Engineer: The target is a phosphoesterase from Bacillota, possibly just one domain of it. Where is the site?

Analyst: It spans a helix, nearby loops and several strands. Structures and outcomes here all come from computer prediction, with nothing measured in a lab.

Engineer: The target sequence is MKILIVSDTHRKNENYMKVLQKTGRLDLVIHLGDIEGSEYTIQEAAGCPVEMVAGNNDFFSNLPSEKTLQIGKYCVMITHGHHYYINMGSEMLKQEAIVQGADIVMYGHTHKPVIDISSQITAINPGSLSYPRQENRKPSYIIMELDAHGEAKFELNYID

The starting design, an 83-residue minibinder, is QASSFSLSLGSEAARQAREQLREENKPIYDAMRKLMEALQKEKDKLSGSGGSSSEASKAIEALQKAIMALMAAMNENSSQSSQ

Computed backbone of the complex, before any changes:
Amino acid sequence: MKILIVSDTHRKNENYMKVLQKTGRLDLVIHLGDIEGSEYTIQEAAGCPVEMVAGNNDFFSNLPSEKTLQIGKYCVMITHGHHYYINMGSEMLKQEAIVQGADIVMYGHTHKPVIDISSQITAINPGSLSYPRQENRKPSYIIMELDAHGEAKFELNYID
Amino acid sequence: QASSFSLSLGSEAARQAREQLREENKPIYDAMRKLMEALQKEKDKLSGSGGSSSEASKAIEALQKAIMALMAAMNENSSQSSQ
């Protein structure tokens, strides 16, 4: 099972298209928000199911602000993160995810990639495909794969 | 360059211990969450009022950051105490 995790495309979908060509077959795409009206473009290009949540810039969207997914044996909470003040730190979001019984929480909003595996919760942010804010300023995304034993592997990738 | 990380779920007993500890701290985390929300509502009112509110908005933001840091510190202490 191969999953593409992206966020914060802000209607600029050129890098999303490049990533889809590079990754090949996908079982699921997760978009963590700030889609800004390009929902149809993102869904149609994927060629597989797409889960989307609304970001802080997704005004008038019918997207949910938050979802819980079952991915293999993992309970996964997805949200953009702005309702949990993620720019100030991840602890409020992590505690909410733990209370909801999530094994993994996925968020965006900060435009900075994170893979934070701890004993209590795994927190994932793919960064932004359009407007990266981390020091190297490269657009980023995450590939999640389940191996033959159903264990998750996360790969942080950059676009040059 | 890609970085690869693997996740393995711990034992059921370890999971239950984590859940019990979180439940014991839940009233405090719920109170901090409500305070964060109240501060955000006040900050939004000040930002809508114009420039004279910028120092008050910065002060509210500093309080919100302090609450987030306190949540992180409580989690670290709880993890150490439970082990």
């Amino acid at each position: 099972m191969k999953i593409l995790i992206v966020s914060d495309t802000h209607r600029k979908n050129e890098n999303y298209m490049k990533v889809l060509q590079k990754t090949g077959r996908l079982d699921l795409v997760i978009h963590l928000g700030d889609i800004e009206g390009s929902e149809y473009t993102i869904q149609e290009a994927a060629g597989c199911p797409v889960e989307m949540v609304a970001g802080n810039n997704d005004f008038f969207s019918n997207l949910p602000s938050e979802k819980t997914l079952q991915i293999g044996k993992y309970c996964v909470m997805i949200t953009h993160g702005h309702h949990y003040y993620i720019n100030m730190g991840s602890e409020m979001l992590k505690q909410e995810a733990i209370v909801q019984g999530a094994d993994i929480v996925m968020y965006g909003h900060t435009h900075k990639p994170v893979i934070d595996i701890s004993s209590q919760i795994t927190a994932i942010n793919p960064g932004s495909l359009s407007y990266p804010r981390q020091e190297n300023r490269k657009p980023s995304y995450i590939i999640m794969e389940l191996d033959a034993h159903g264990e998750a592997k996360f790969e942080l990738n950059y676009i040059d | 360059q890609a970085s690869s990380f693997s996740l393995s779920l711990g034992s059921e007993a370890a999971r239950q211990a984590r859940e019990q500890l979180r439940e014991e701290n839940k009233p405090i985390y719920d109170a901090m969450r409500k305070l964060m929300e109240a501060l955000q509502k006040e900050k939004d009112k000040l930002s809508g009022s114009g420039g004279s509110s910028s120092e008050a908005s910065k002060a509210i933001e500093a309080l919100q950051k302090a609450i987030m840091a306190l949540m992180a510190a409580m989690n670290e202490n709880s993890s150490q105490s439970s082990q």

What happens with M to G at position 68, where the binder's second helix rests against target M88, G89, E91 and M92?

Analyst: The predicted effect is strongly negative, with no reliable placement of the binder. Glycine probably empties a central contact and loosens the helix.

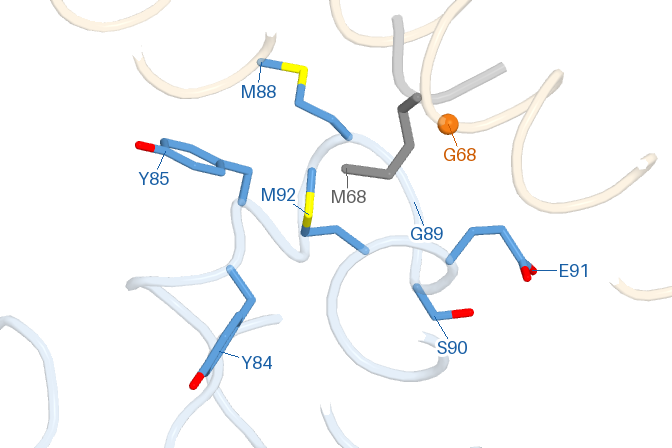
M to G at position 68 near target M88, G89 and M92, with the old side chain gray, the new one orange and target residues blue. In every panel, a dashed line is a polar contact in that particular model; a bond that most other predictions lack is treated as absent in the text.

Engineer: Take F to W at position 5, L to T at position 9 and M to L at position 68. Binder F5 pairs backbones with target F154 and touches I115, while L9 meets target K73, Y74 and D103.

Analyst: This mutant ranks lower, and its docking is uncertain. No single change can be blamed, and the start remains the incumbent.

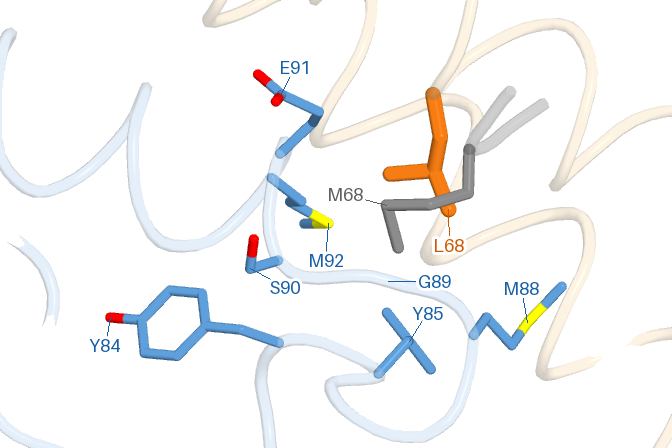
M to L at position 68 near target M88, G89 and M92.

Engineer: What about E to Q at position 37, M to F at position 68 and M to L at position 71? Binder E37 grazes target Y85, and M71 touches target E91 and M92.

Analyst: It is predicted to bind better and becomes the incumbent. F68 keeps methionine's contacts and adds target Y85, L71 adds target Q95, and Q37 stays peripheral. A ring may cover this largely nonpolar patch more fully, though the changes share the credit.

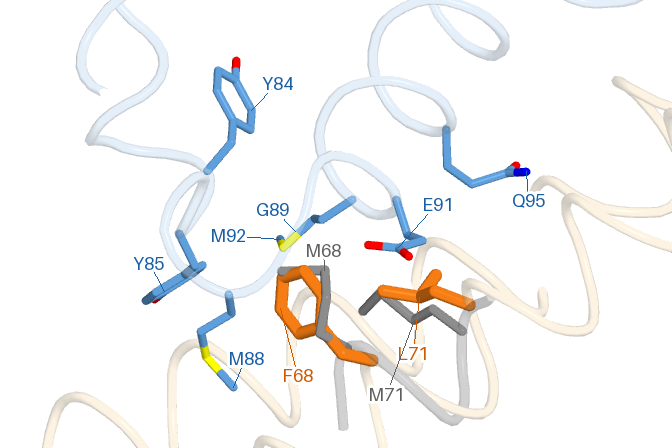
M to F at position 68 and M to L at position 71 near target Y85, M92 and Q95.

Engineer: Next come S to P at position 4, S to N at position 79 and S to L at position 82. Binder S4 skims target K153 to E155, S79 skims S118 and S119, and S82 hydrogen-bonds to S119.

Analyst: The predicted effect is positive, so all are carried forward. N79 hydrogen-bonds to target S119 and Q120, L82 leans on S119, and P4 only brushes F154. A better grip on that loop may outweigh contacts lost at the binder's N-terminus.

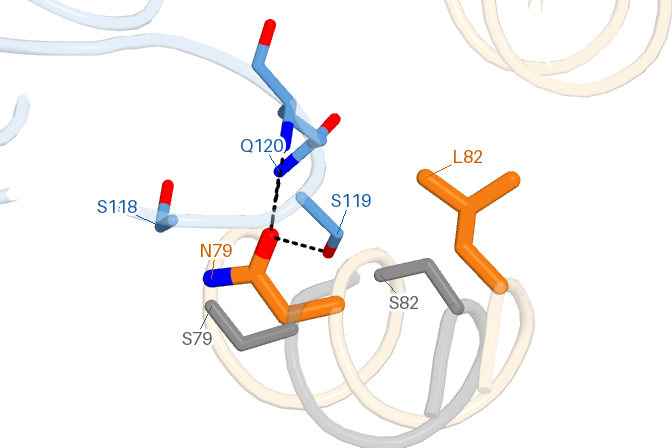
S to N at position 79 and S to L at position 82 near target S119 and Q120.

Engineer: And K to E at position 65, F to H at position 68 and A to L at position 72? Besides F68's patch, binder K65 touches target M88, and A72 touches E91.

Analyst: The model finds binding far less likely and settles on no arrangement. Histidine may be too polar there, or leucine too bulky.

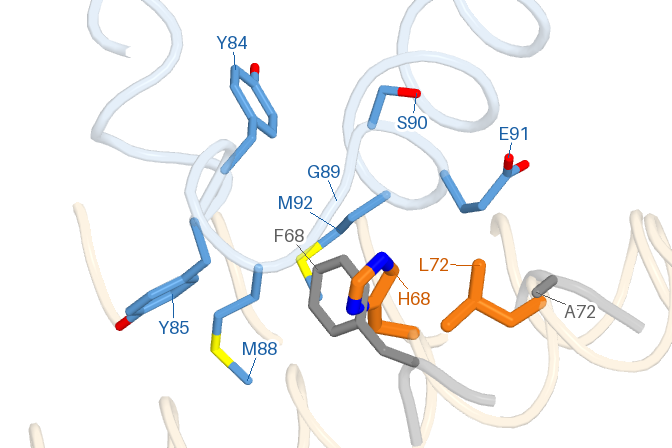
F to H at position 68 and A to L at position 72 near target M88, E91 and M92.

Engineer: Consider Q to M at position 1, Y to E at position 29 and Q to R at position 37. Binder Q1 and Q37 hardly reach the target, while Y29 covers target M92, Q95, E96 and V99, hydrogen-bonding to E96.

Analyst: That ranks far lower, without a dependable complex. I suspect losing the ring and putting an acid beside target E96, but that change isn't isolated.

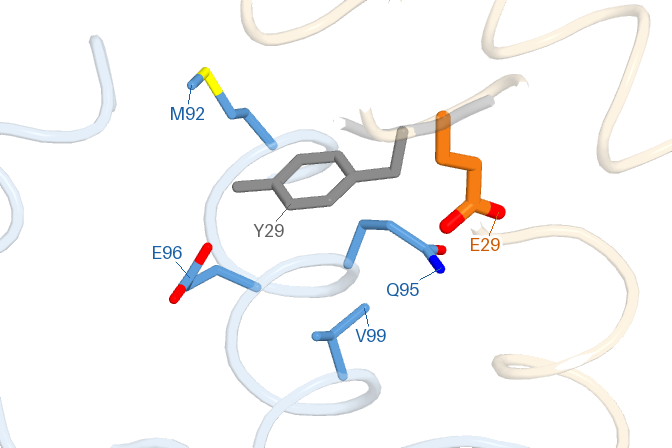
Y to E at position 29, laid onto the earlier design's pose, near target E96 and V99.

Engineer: How about L to M at positions 7 and 9, with N to H at position 79? Binder L7 nestles among target Y74, I104, T122 and F154 and pairs backbones with A152. L9 lies by target Y74, and N79 bonds to S119 and Q120.

Analyst: It is predicted to bind much worse, with no trustworthy placement. Flexible methionines may fit less snugly, or histidine may disrupt the hydrogen bonds.

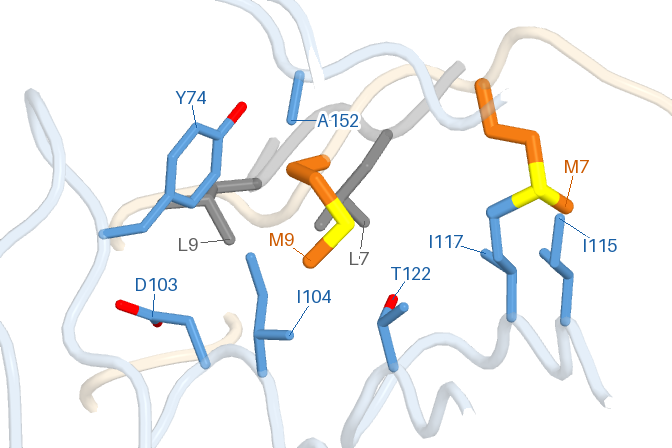
L to M at positions 7 and 9 near target Y74, D103 and I104.

Engineer: What does Q to H at position 40 do, where the binder touches target Y85?

Analyst: The predicted effect is neutral, and the incumbent stays. Histidine keeps the contact, suggesting either polar side chain serves.

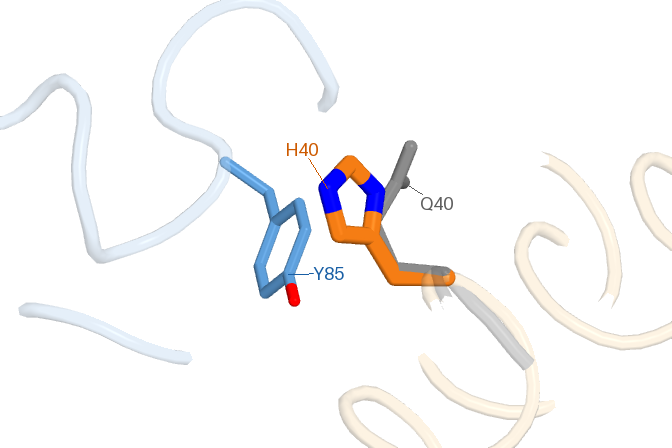
Q to H at position 40 beside target Y85.

Engineer: And L to F at position 71, where leucine sits against target M92?

Analyst: The mutant ranks much lower and has no clear docking. The rigid ring probably crowds this spot.

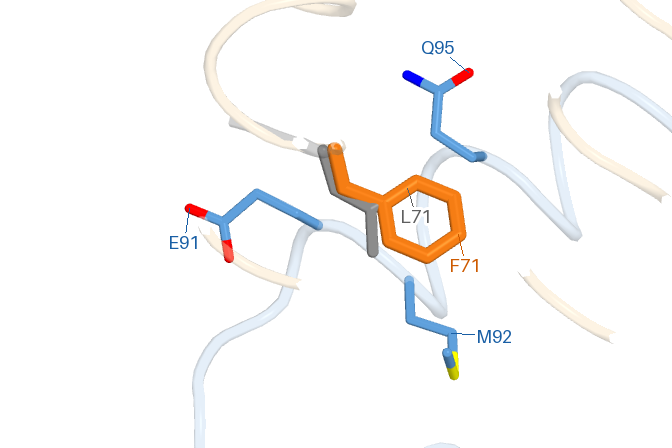
L to F at position 71 near target E91, M92 and Q95.

Engineer: Suppose we combine Y to L at position 29, L to M at position 71 and N to L at position 79. These residues face target E96, M92 and Q120, respectively.

Analyst: The predicted effect is sharply negative, and the placement is unresolved. Leucine cannot make the side-chain hydrogen bonds of binder Y29 or N79, which may matter more than restoring the starting methionine.

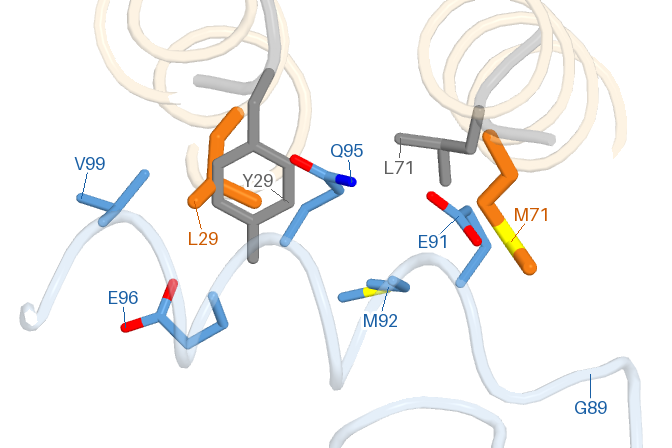
Y to L at position 29 and L to M at position 71 near target M92 and E96.

Engineer: What about L to T at position 71, again the contact with target M92?

Analyst: By the model, it is less likely to bind. T71 touches target E91, M92 and Q95, but binder Y29 loses M92 and E96, despite new contacts elsewhere. A small polar residue may support the neighboring packing poorly.

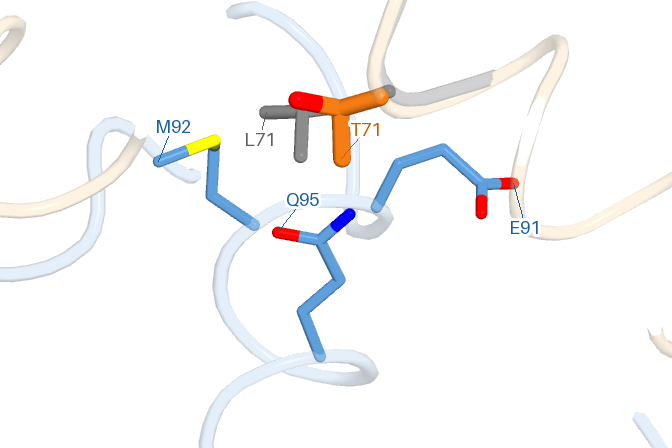
L to T at position 71 near target E91, M92 and Q95.

Engineer: Now take A to I at position 2, S to E at position 3 and R to Y at position 22. Binder A2 and S3 just brush target E155 and F154, and R22 lies across I98 and V99.

Analyst: It ranks far below the incumbent, with no credible complex. Losing arginine's flexible, charged chain is a plausible cause, but the other changes could contribute.

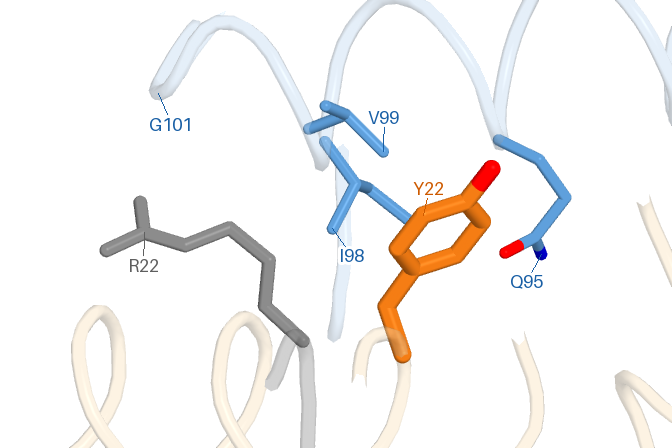
R to Y at position 22 near target I98 and V99.

Engineer: And K to E at position 26, where the binder touches target V99?

Analyst: Predicted binding is much worse, and the docking becomes uncertain. That nonpolar contact hardly explains it, though repulsion from an acidic target residue such as E96 might.

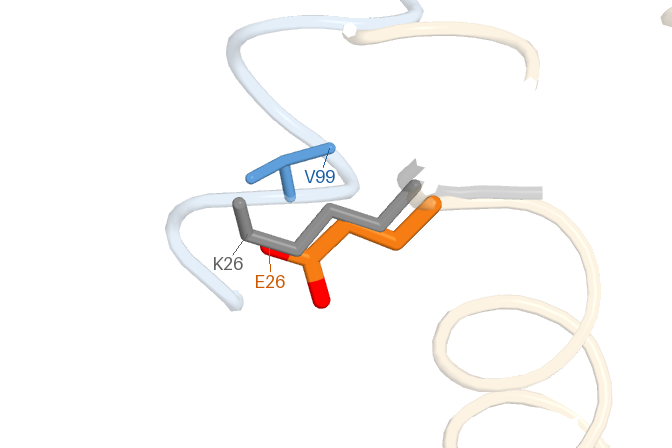
K to E at position 26 beside target V99.

Engineer: What of R to E at position 22, Q to N at position 40 and L to M at position 71? The old residues touch target I98 and V99, Y85, and M92, respectively.

Analyst: Binding looks far less likely to the model, which cannot place this mutant reliably. Losing binder R22 is again a suspect, though unproven.

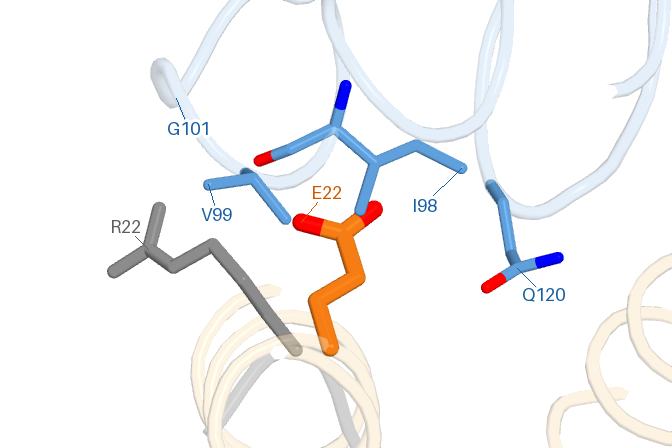
R to E at position 22, laid onto the earlier design's pose, near target I98 and V99.

Engineer: How about N to L at position 75, where the binder has a backbone hydrogen bond with target Q120?

Analyst: It ranks higher and becomes the incumbent. L75 retains that bond and settles against target E91, K94 and Q95. Leucine probably suits the nonpolar stems of these polar side chains.

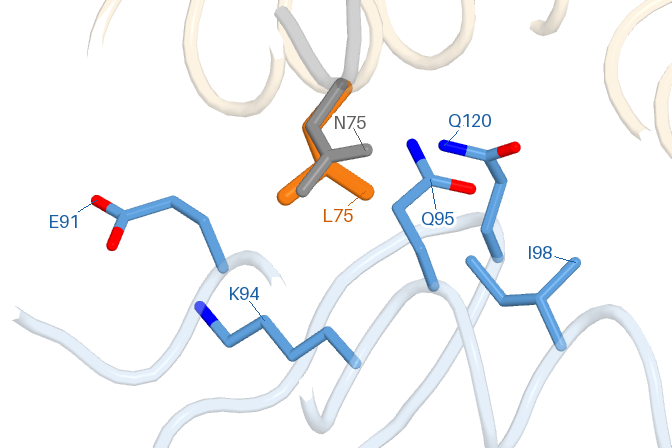
N to L at position 75 near target E91, K94, Q95 and Q120.

Engineer: And R to K at position 18, where the binder skims target S119 and Q120?

Analyst: The ranking is essentially unchanged, so the incumbent stays. Lysine keeps the charge and the same faint contact.

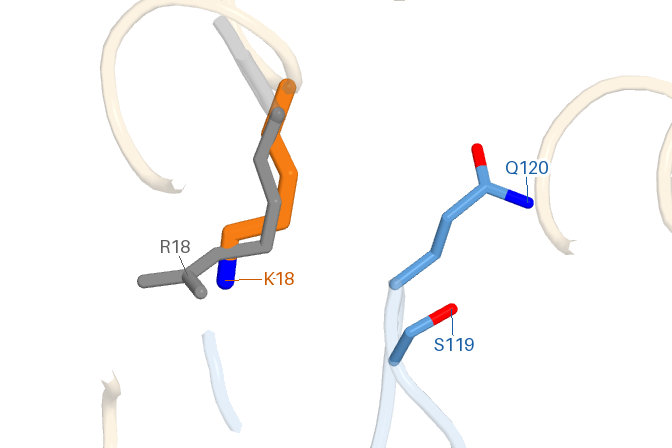
R to K at position 18 near target S119 and Q120.

Engineer: Which design is best overall?

Analyst: The one carrying P4, Q37, F68, L71, L75, N79 and L82. It ranks far above the start, with a confidently predicted interface. Its sequence is QASPFSLSLGSEAARQAREQLREENKPIYDAMRKLMQALQKEKDKLSGSGGSSSEASKAIEALQKAIFALLAAMLENSNQSLQ

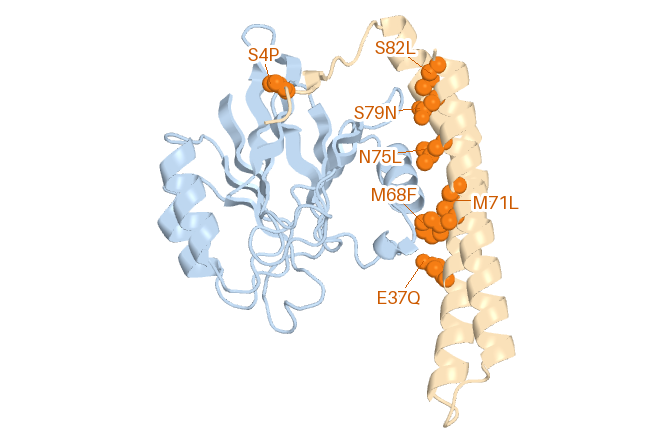
The final complex, with the target pale blue, the binder pale orange and side chains that differ from the start as orange spheres.

Engineer: So what does this target want?

Analyst: The predictions favor nonpolar coverage of the target helix around M92: a large hydrophobic residue such as F at binder position 68, and leucines at 71 and 75. They also favor keeping lysine at 26.

With support only from combined changes, they favor binder Y29 bonding to target E96, R22 across I98 and V99, N79 and L82 at the Q120 loop, and hydrophobic F5, L7 and L9 along the target's strand edge. Binder positions 18 and 40 tolerate similar replacements.

Avoid glycine at 68, phenylalanine or threonine at 71, and glutamate at 26, and be wary of acids at 22 and 29.